Substitutions in a nanobody against a bacterial thioredoxin-like protein

The target was a bacterial thioredoxin-like fold domain-containing protein.

Target sequence: MKIKVLGTGCAKCDQLERDVINCLAEMDVAADVEKVKDINKIMDYKVMLTPALVINDKVKVSGKAPKKTEIEKLIKEELS

Starting nanobody, numbered sequentially along the chain: QVQLQESGGGLVQAGGSLRLSCAASGRTDGILQMGWFRQAPGKEREFVAAVYWINGSGYNADSVKGRFTISRDNAKNTVSLQMNSLKPEDTAVYYCAAVRLNYRTGELEYYWGQGTQVTVSS

Backbone model:
């Protein structure tokens, strides 16, 4: 499982990354987590709004930092 | 300091077509993308379509794929959304949006229009 947090260093972007790492630890799920800050790379993901959460190359959330319960649901969707 | 002005909303029968326009004014240097979001009553705002400003390449949400086409108009700083095969579930307030790179902070800035109502009757 590959998870990417897209954002240019805003507080919401940092919060999303921390929440993703915490959710993975609580769920005992192994995943590669990367924060993508490069504007050119962010624009390649076909997203307009940051922060954005990408799981296995699918944009799950854009323009908000979802709550941990929503992050858990999104991770579970990609486990099957 | 980007101002966005939508036009083209209205009432249309299911199966019909509608074209939205959005004009950007003010400080438009550094715009990376412009696009459209929509919000139906009781739902969260959702992405509809966007175009990359530098080359005019567009992309859209799966829910409108094949029915909606975003384009950059020949006049700079204007984007249009052609909506075909409209369905009652397309009823929403449609918001124009722009994302701009602020070179001084390295951060992305987001700008929104006031919204235009699109109502699709059966």
């Amino acid at each position: 499982m590959k998870i990417k947090v897209l954002g240019t260093g805003c507080a919401k972007c940092d919060q999303l990354e921390r929440d993703v790492i915490n959710c993975l630890a609580e769920m005992d799920v192994a995943a590669d987590v990367e924060k993508v800050k490069d504007i050119n790379k962010i624009m390649d993901y076909k997203v307009m709004l940051t922060p954005a959460l990408v799981i296995n190359d699918k944009v799950k959330v854009s323009g908000k930092a979802p709550k941990k319960t929503e992050i858990e649901k999104l991770i579970k969707e990609e486990l099957s | 300091q980007v101002q966005l002005q939508e036009s083209g909303g209205g009432l249309v029968q299911a199966g019909g077509s509608l074209r939205l326009s959005c004009a950007a004014s003010g400080r438009t240097d550094g715009i990376l993308q412009m696009g459209w979001f929509r919000q139906a009553p009781g739902k969260e705002r959702e992405f509809v379509a966007a175009v990359y400003w530098i080359n005019g390449s567009g992309y859209n949400a799966d829910s409108v794929k094949g029915r909606f086409t975003i384009s950059r108009d020949n006049a700079k700083n204007t984007v249009s959304l052609q909506m075909n095969s409209l369905k009652p579930e397309d009823t929403a307030v449609y918001y124009c949006a722009a994302v701009r790179l602020n070179y001084r902070t390295g951060e992305l800035e987001y700008y929104w229009g006031q919204g235009t109502q699109v109502t699709v009757s059966s």

All structures and effects on binding here are estimates from computer modelling, and none was measured.

The first step was p.Met34Asp, in the binder's CDR1, and the predicted verdict was a roughly equivalent binder. Methionine and aspartate alike only grazed target Met48, which may explain the tolerance. Elsewhere, binder Leu32 lost its packing on target Met43, binder Ala97 its packing on target Met48, and binder Tyr52 its hydrogen bond to the target Lys46 backbone. The starting design remained the current lead.

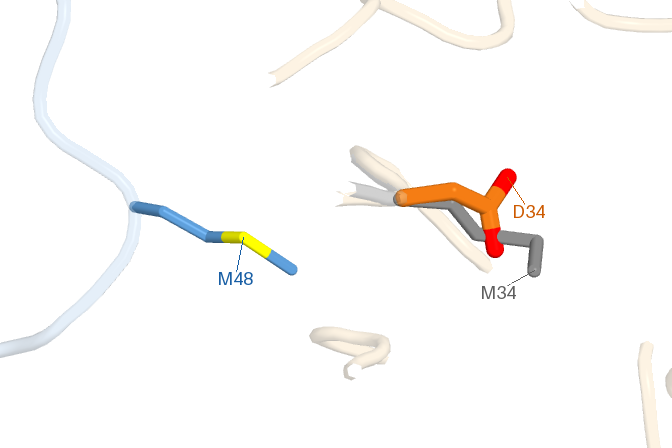
The binder substitution p.Met34Asp near target Met48, with the old side chain in gray, the new one in orange and the target in blue. The close-ups each come from a single predicted structure, whose polar contacts are dashed; the text follows the consensus of the predictions, so the two can differ.

Next came p.Gln33Trp, also in CDR1, which lowered predicted binding. Gln33 had packed against target Met43 and Met48 while hydrogen bonding to the backbone of target Val47. The variant could not be placed reliably on the target. A rigid indole was probably a poor replacement for a slender side chain with a polar tip, and it was not kept.

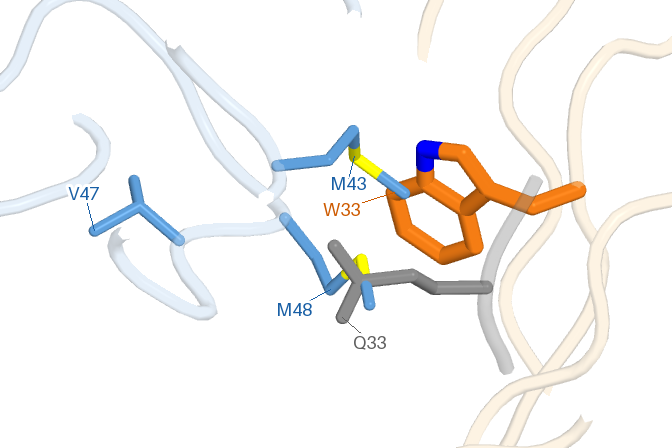
The substitution p.Gln33Trp beside target Met43, Val47 and Met48.

In CDR2, p.Tyr52Lys made modelled binding stronger. The tyrosine had packed on target Met43 and hydrogen bonded to the backbones of target Met43 and Lys46, whereas lysine kept only the bond to Met43. Those losses did not explain the gain, though they suggested that an aromatic ring was unnecessary here. This variant became the current lead.

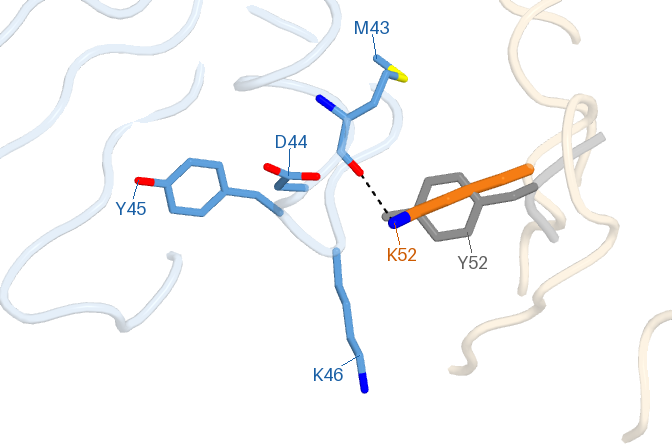
The substitution p.Tyr52Lys with target Met43, Asp44, Tyr45 and Lys46.

The following step combined p.Lys52Ile and p.Ile54Arg in CDR2 with p.Leu101Phe and p.Glu107Leu in CDR3. Against the current lead, the variant won on predicted affinity. Ile52 gave up the backbone hydrogen bond and merely brushed target Met43. Arg54, replacing an isoleucine with no consistent contact, packed on target Asn40 and formed a salt bridge with target Asp44. Phe101 lay against target Ile39, as leucine had. Leu107 packed on target Cys10, where glutamate had only skimmed target Thr8.

Binder Leu32 also gained packing on target Ile39, and the backbone of binder Gly106 formed a hydrogen bond to target Thr8. Charge pairing and added nonpolar contact were both plausible contributors, but no single substitution could be credited. All four were carried forward.

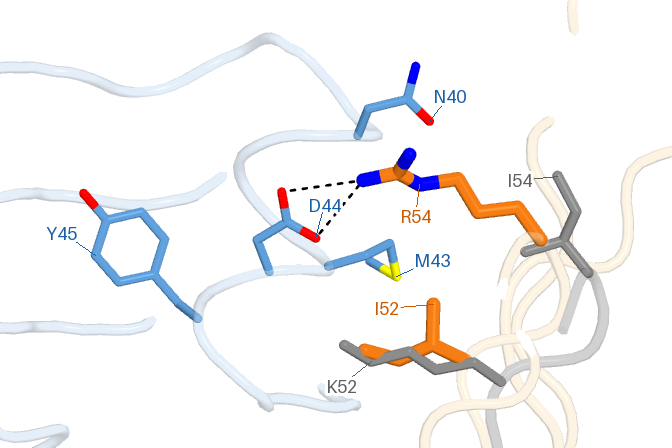
The substitutions p.Lys52Ile and p.Ile54Arg with target Asn40, Met43, Asp44 and Tyr45.

Together, p.Gly35Arg in CDR1 and p.Arg54Tyr in CDR2 were highly unfavorable for predicted binding. Gly35 had sat at the edge of target Met48, and Arg54 had engaged target Asn40 and Asp44. No dependable binding arrangement emerged for the variant. Arginine may have crowded Met48, and tyrosine could not have supplied the salt bridge, but these effects were not separable. The pair was dropped.

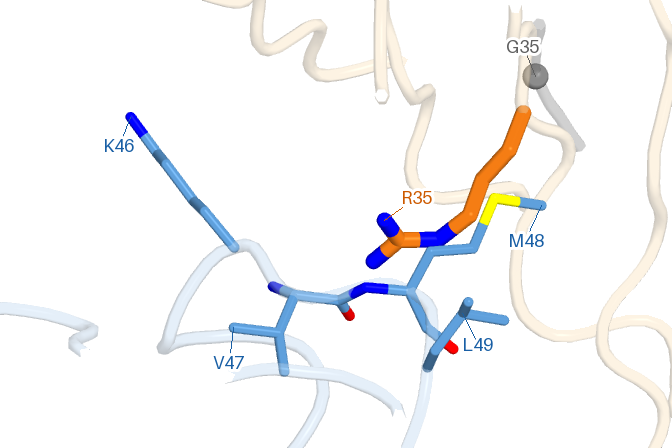
The substitution p.Gly35Arg, overlaid on the earlier design's pose, with target Lys46, Val47, Met48 and Leu49.

For p.Gly106Tyr, in CDR3, the computed verdict was a binder of about equal strength. Both residues hydrogen bonded to target Thr8 through their own backbone, a contact that needs no particular side chain. The ring found no partner on the target, and the current lead stood.

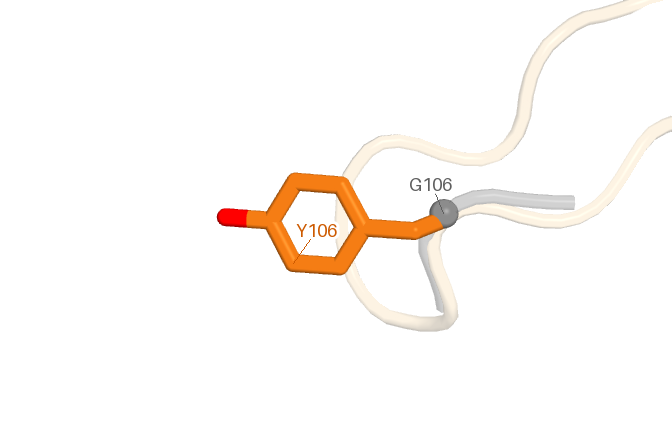
The substitution p.Gly106Tyr, with no target residue near enough to be drawn.

At the same position, p.Gly106Thr kept expected binding about steady. The backbone hydrogen bond to target Thr8 persisted once more. Since glycine, a large aromatic and a small branched residue behaved alike, the side chain here seemed to contribute little. Glycine was retained.

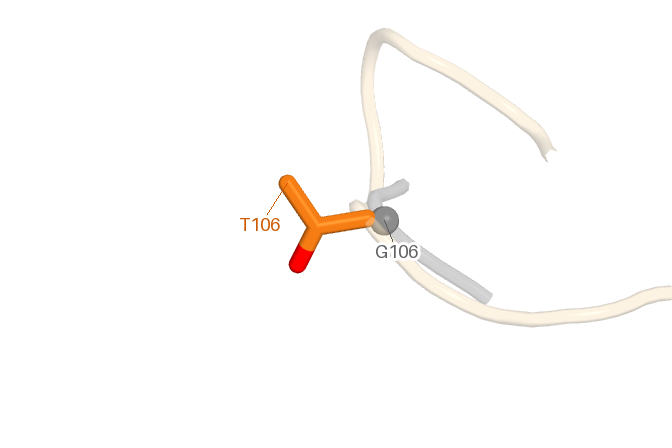
The substitution p.Gly106Thr, with no target residue within drawing range.

The next step joined p.Gly35Ala in CDR1, p.Tyr59Asn in CDR2, and p.Val99Asn and p.Tyr103Phe in CDR3, and it made predicted binding far weaker. Tyr59 had packed on target Lys46 and Val47 and hydrogen bonded to the backbone of target Met48. Val99 had packed on Met48, Gly35 had grazed it, and Tyr103 had made no lasting contact. The variant's placement was too uncertain to read new contacts from. Putting small polar asparagines at packing positions along this target loop was a likely cause, though the step did not isolate it. None of the four was kept.

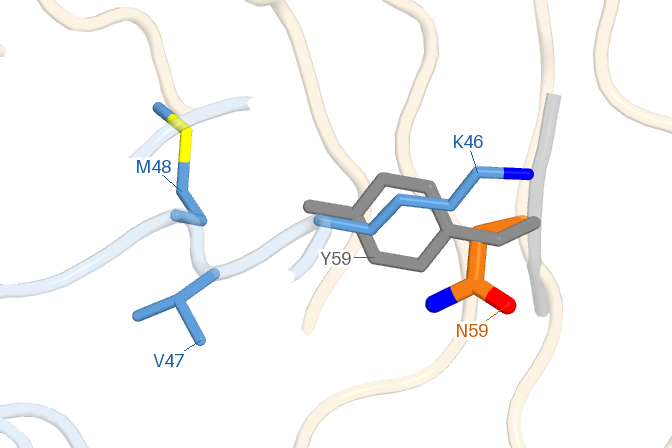
The substitution p.Tyr59Asn beside target Lys46, Val47 and Met48.

Against the current lead, the CDR3 variant p.Leu108His lost heavily on modelled affinity. Histidine preserved leucine's packing on target Thr8 and added a hydrogen bond to target Thr50, but binder Leu32 and Gln33 both lost their packing on target Met43. The polar ring may have shifted how the nanobody sat, so that a local hydrogen bond came at the cost of packing elsewhere. Leucine stayed.

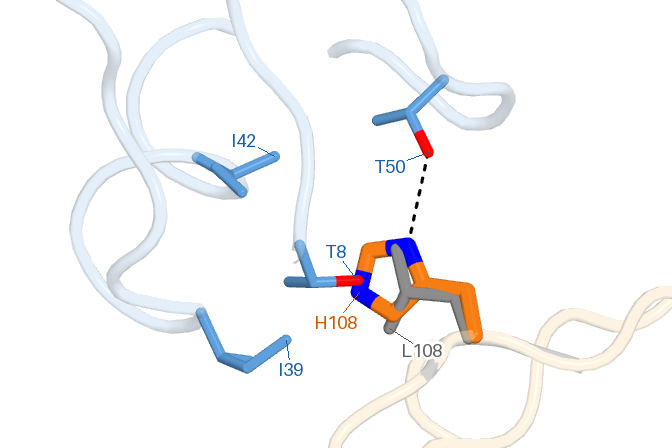
The substitution p.Leu108His among target Thr8, Ile39, Ile42 and Thr50.

Also in CDR3, p.Val99Phe was strongly unfavorable for computed binding. Valine had packed on target Met48, while the phenylalanine variant yielded no trustworthy complex. Both residues are hydrophobic, so size or shape was the likelier problem. With the earlier variant that included Asn99, this suggested a preference for a compact nonpolar residue, and valine was retained.

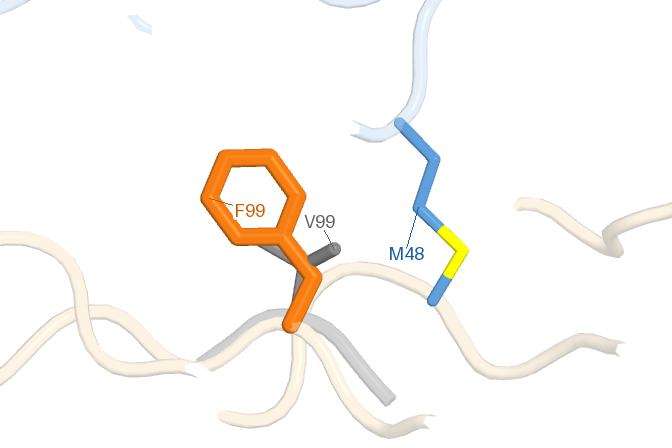
The substitution p.Val99Phe next to target Met48.

For p.Tyr59Arg, in CDR2, the predicted verdict was a severely impaired binder. Tyrosine had rested on target Lys46 and Val47 and hydrogen bonded to the target Met48 backbone, and the arginine variant had no well-defined position on the target. Arginine can donate hydrogen bonds, but it would bring positive charge near Lys46. Like the asparagine tried earlier, it also lacks the aromatic ring that probably suited this loop. The current lead was unchanged.

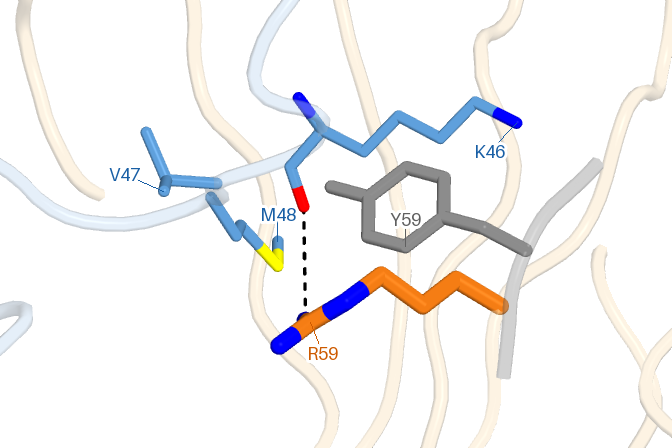
The substitution p.Tyr59Arg beside target Lys46, Val47 and Met48.

Back in CDR1, p.Leu32Val raised predicted binding. Valine packed on Ile39 and Met43 of the target helix just as leucine had, so the contacts offered no direct explanation. The shorter side chain may simply have fitted that nonpolar surface more comfortably. The variant became the current lead.

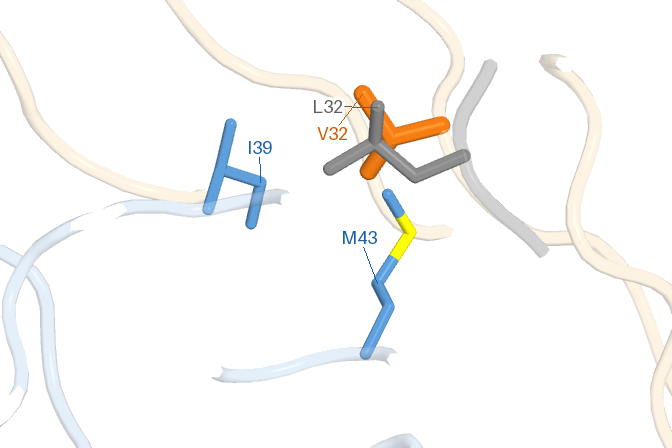
The substitution p.Leu32Val against target Ile39 and Met43.

In CDR3, p.Tyr110Phe made expected binding little different. Tyrosine had packed on target Leu49 and hydrogen bonded to target Thr50, including its backbone. Phenylalanine lost that hydrogen bonding but packed on both residues. The hydroxyl therefore appeared dispensable, although the substitution was not adopted.

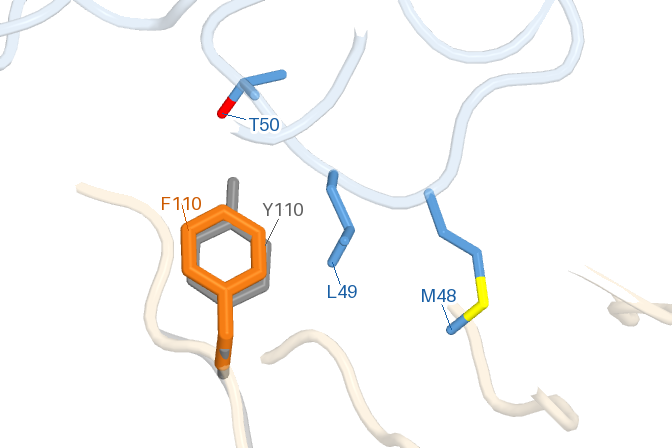
The substitution p.Tyr110Phe with target Met48, Leu49 and Thr50.

Another step brought together p.Ala50Leu and p.Arg54Gln in CDR2 with p.Phe101His and p.Leu108Ala in CDR3. Against the current lead, this variant lost by a wide margin on predicted affinity. In the current lead, Ala50 had lightly touched target Met48, and Arg54 had packed on and hydrogen bonded to target Asn40. Phe101 had packed on target Thr8, and Leu108 on target Thr8 and Ile39. The variant could not be positioned with any certainty. Crowding at Met48 and weaker packing by CDR3 were both possible causes, and the set was discarded.

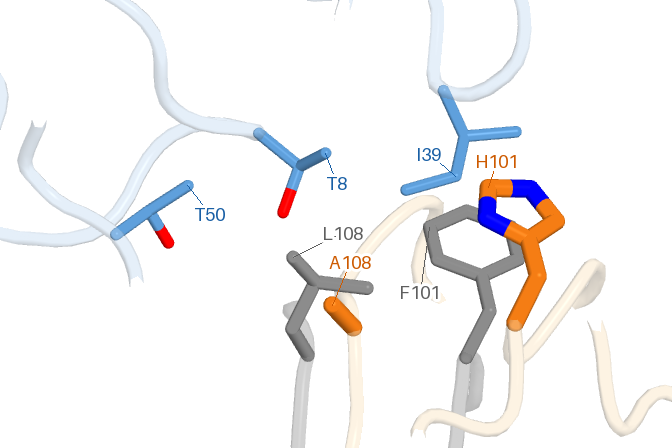
The substitutions p.Leu108Ala and p.Phe101His with target Thr8, Ile39 and Thr50.

The pair p.Arg54Gln and p.Leu108Pro was very unfavorable for modelled binding. Gln54 made no persistent contact where arginine had held target Asn40. Pro108 only brushed target Thr8 and Thr50, where leucine had packed on Thr8 and Ile39. Both new side chains are shorter, and proline also constrains the backbone, so either substitution could have been responsible. Neither was kept.

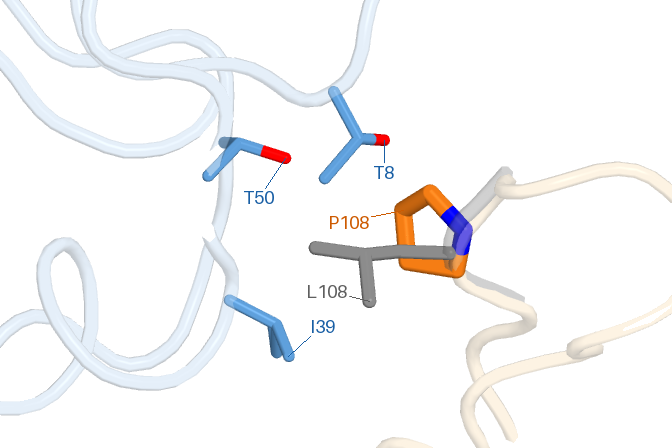
The substitution p.Leu108Pro near target Thr8, Ile39 and Thr50.

For p.Arg104Tyr with p.Tyr110Glu, both in CDR3, the predicted verdict was an improved binder. Neither residue at position 104 made a regular contact with the target. Glu110 still packed on target Leu49, presumably through the nonpolar part of its side chain, but lacked tyrosine's hydrogen bonding to target Thr50. The contacts did not account for the gain, and it could not be assigned to either substitution. Both were carried forward.

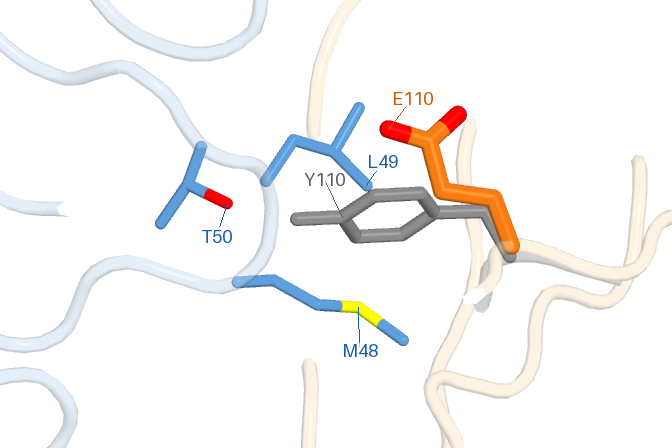
The substitution p.Tyr110Glu with target Met48, Leu49 and Thr50.

This last variant was the best overall, predicted to bind far better than the starting nanobody, although its modelled interface was only moderately certain. It differed from the start by p.Leu32Val, p.Tyr52Ile, p.Ile54Arg, p.Leu101Phe, p.Arg104Tyr, p.Glu107Leu and p.Tyr110Glu.

Final sequence: QVQLQESGGGLVQAGGSLRLSCAASGRTDGIVQMGWFRQAPGKEREFVAAVIWRNGSGYNADSVKGRFTISRDNAKNTVSLQMNSLKPEDTAVYYCAAVRFNYYTGLLEEYWGQGTQVTVSS

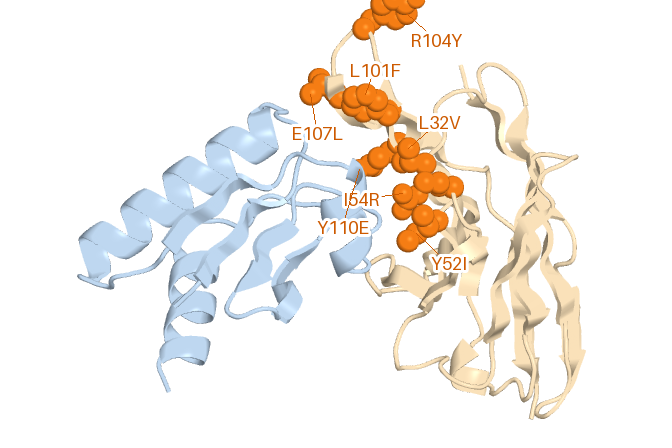
The whole final complex, with the target in pale blue, the binder in pale orange and the side chains that differ from the start as orange spheres.

Overall, the predictions favored a close, largely nonpolar fit around target Met48 and Leu49. Binder Phe37, Phe47, Ala50 and Val99 packed on Met48, while binder Phe37, Glu110 and Trp112 packed on Leu49. Binder Gln33 and Tyr59 combined packing with hydrogen bonds to that loop's backbone, and both appeared worth preserving. On the target helix, the favored design placed the hydrophobic Val32, Phe101 and Ile52 against Ile39 and Met43, and the long, polar Arg54 against Asn40. Binder Leu107 covered target Cys10, and binder Leu108 covered target Thr8 and Ile39, though the evidence for positions 54, 101 and 107 came only from combined substitutions.

Binder position 106 tolerated varied side chains, and position 110 kept its packing on target Leu49 without needing a hydrogen bond to Thr50. The predictions argued against bulky aromatics at binder positions 33 and 99, against replacing Tyr59 or Leu108, and, less directly, against enlarging Gly35 or Ala50 beside target Met48.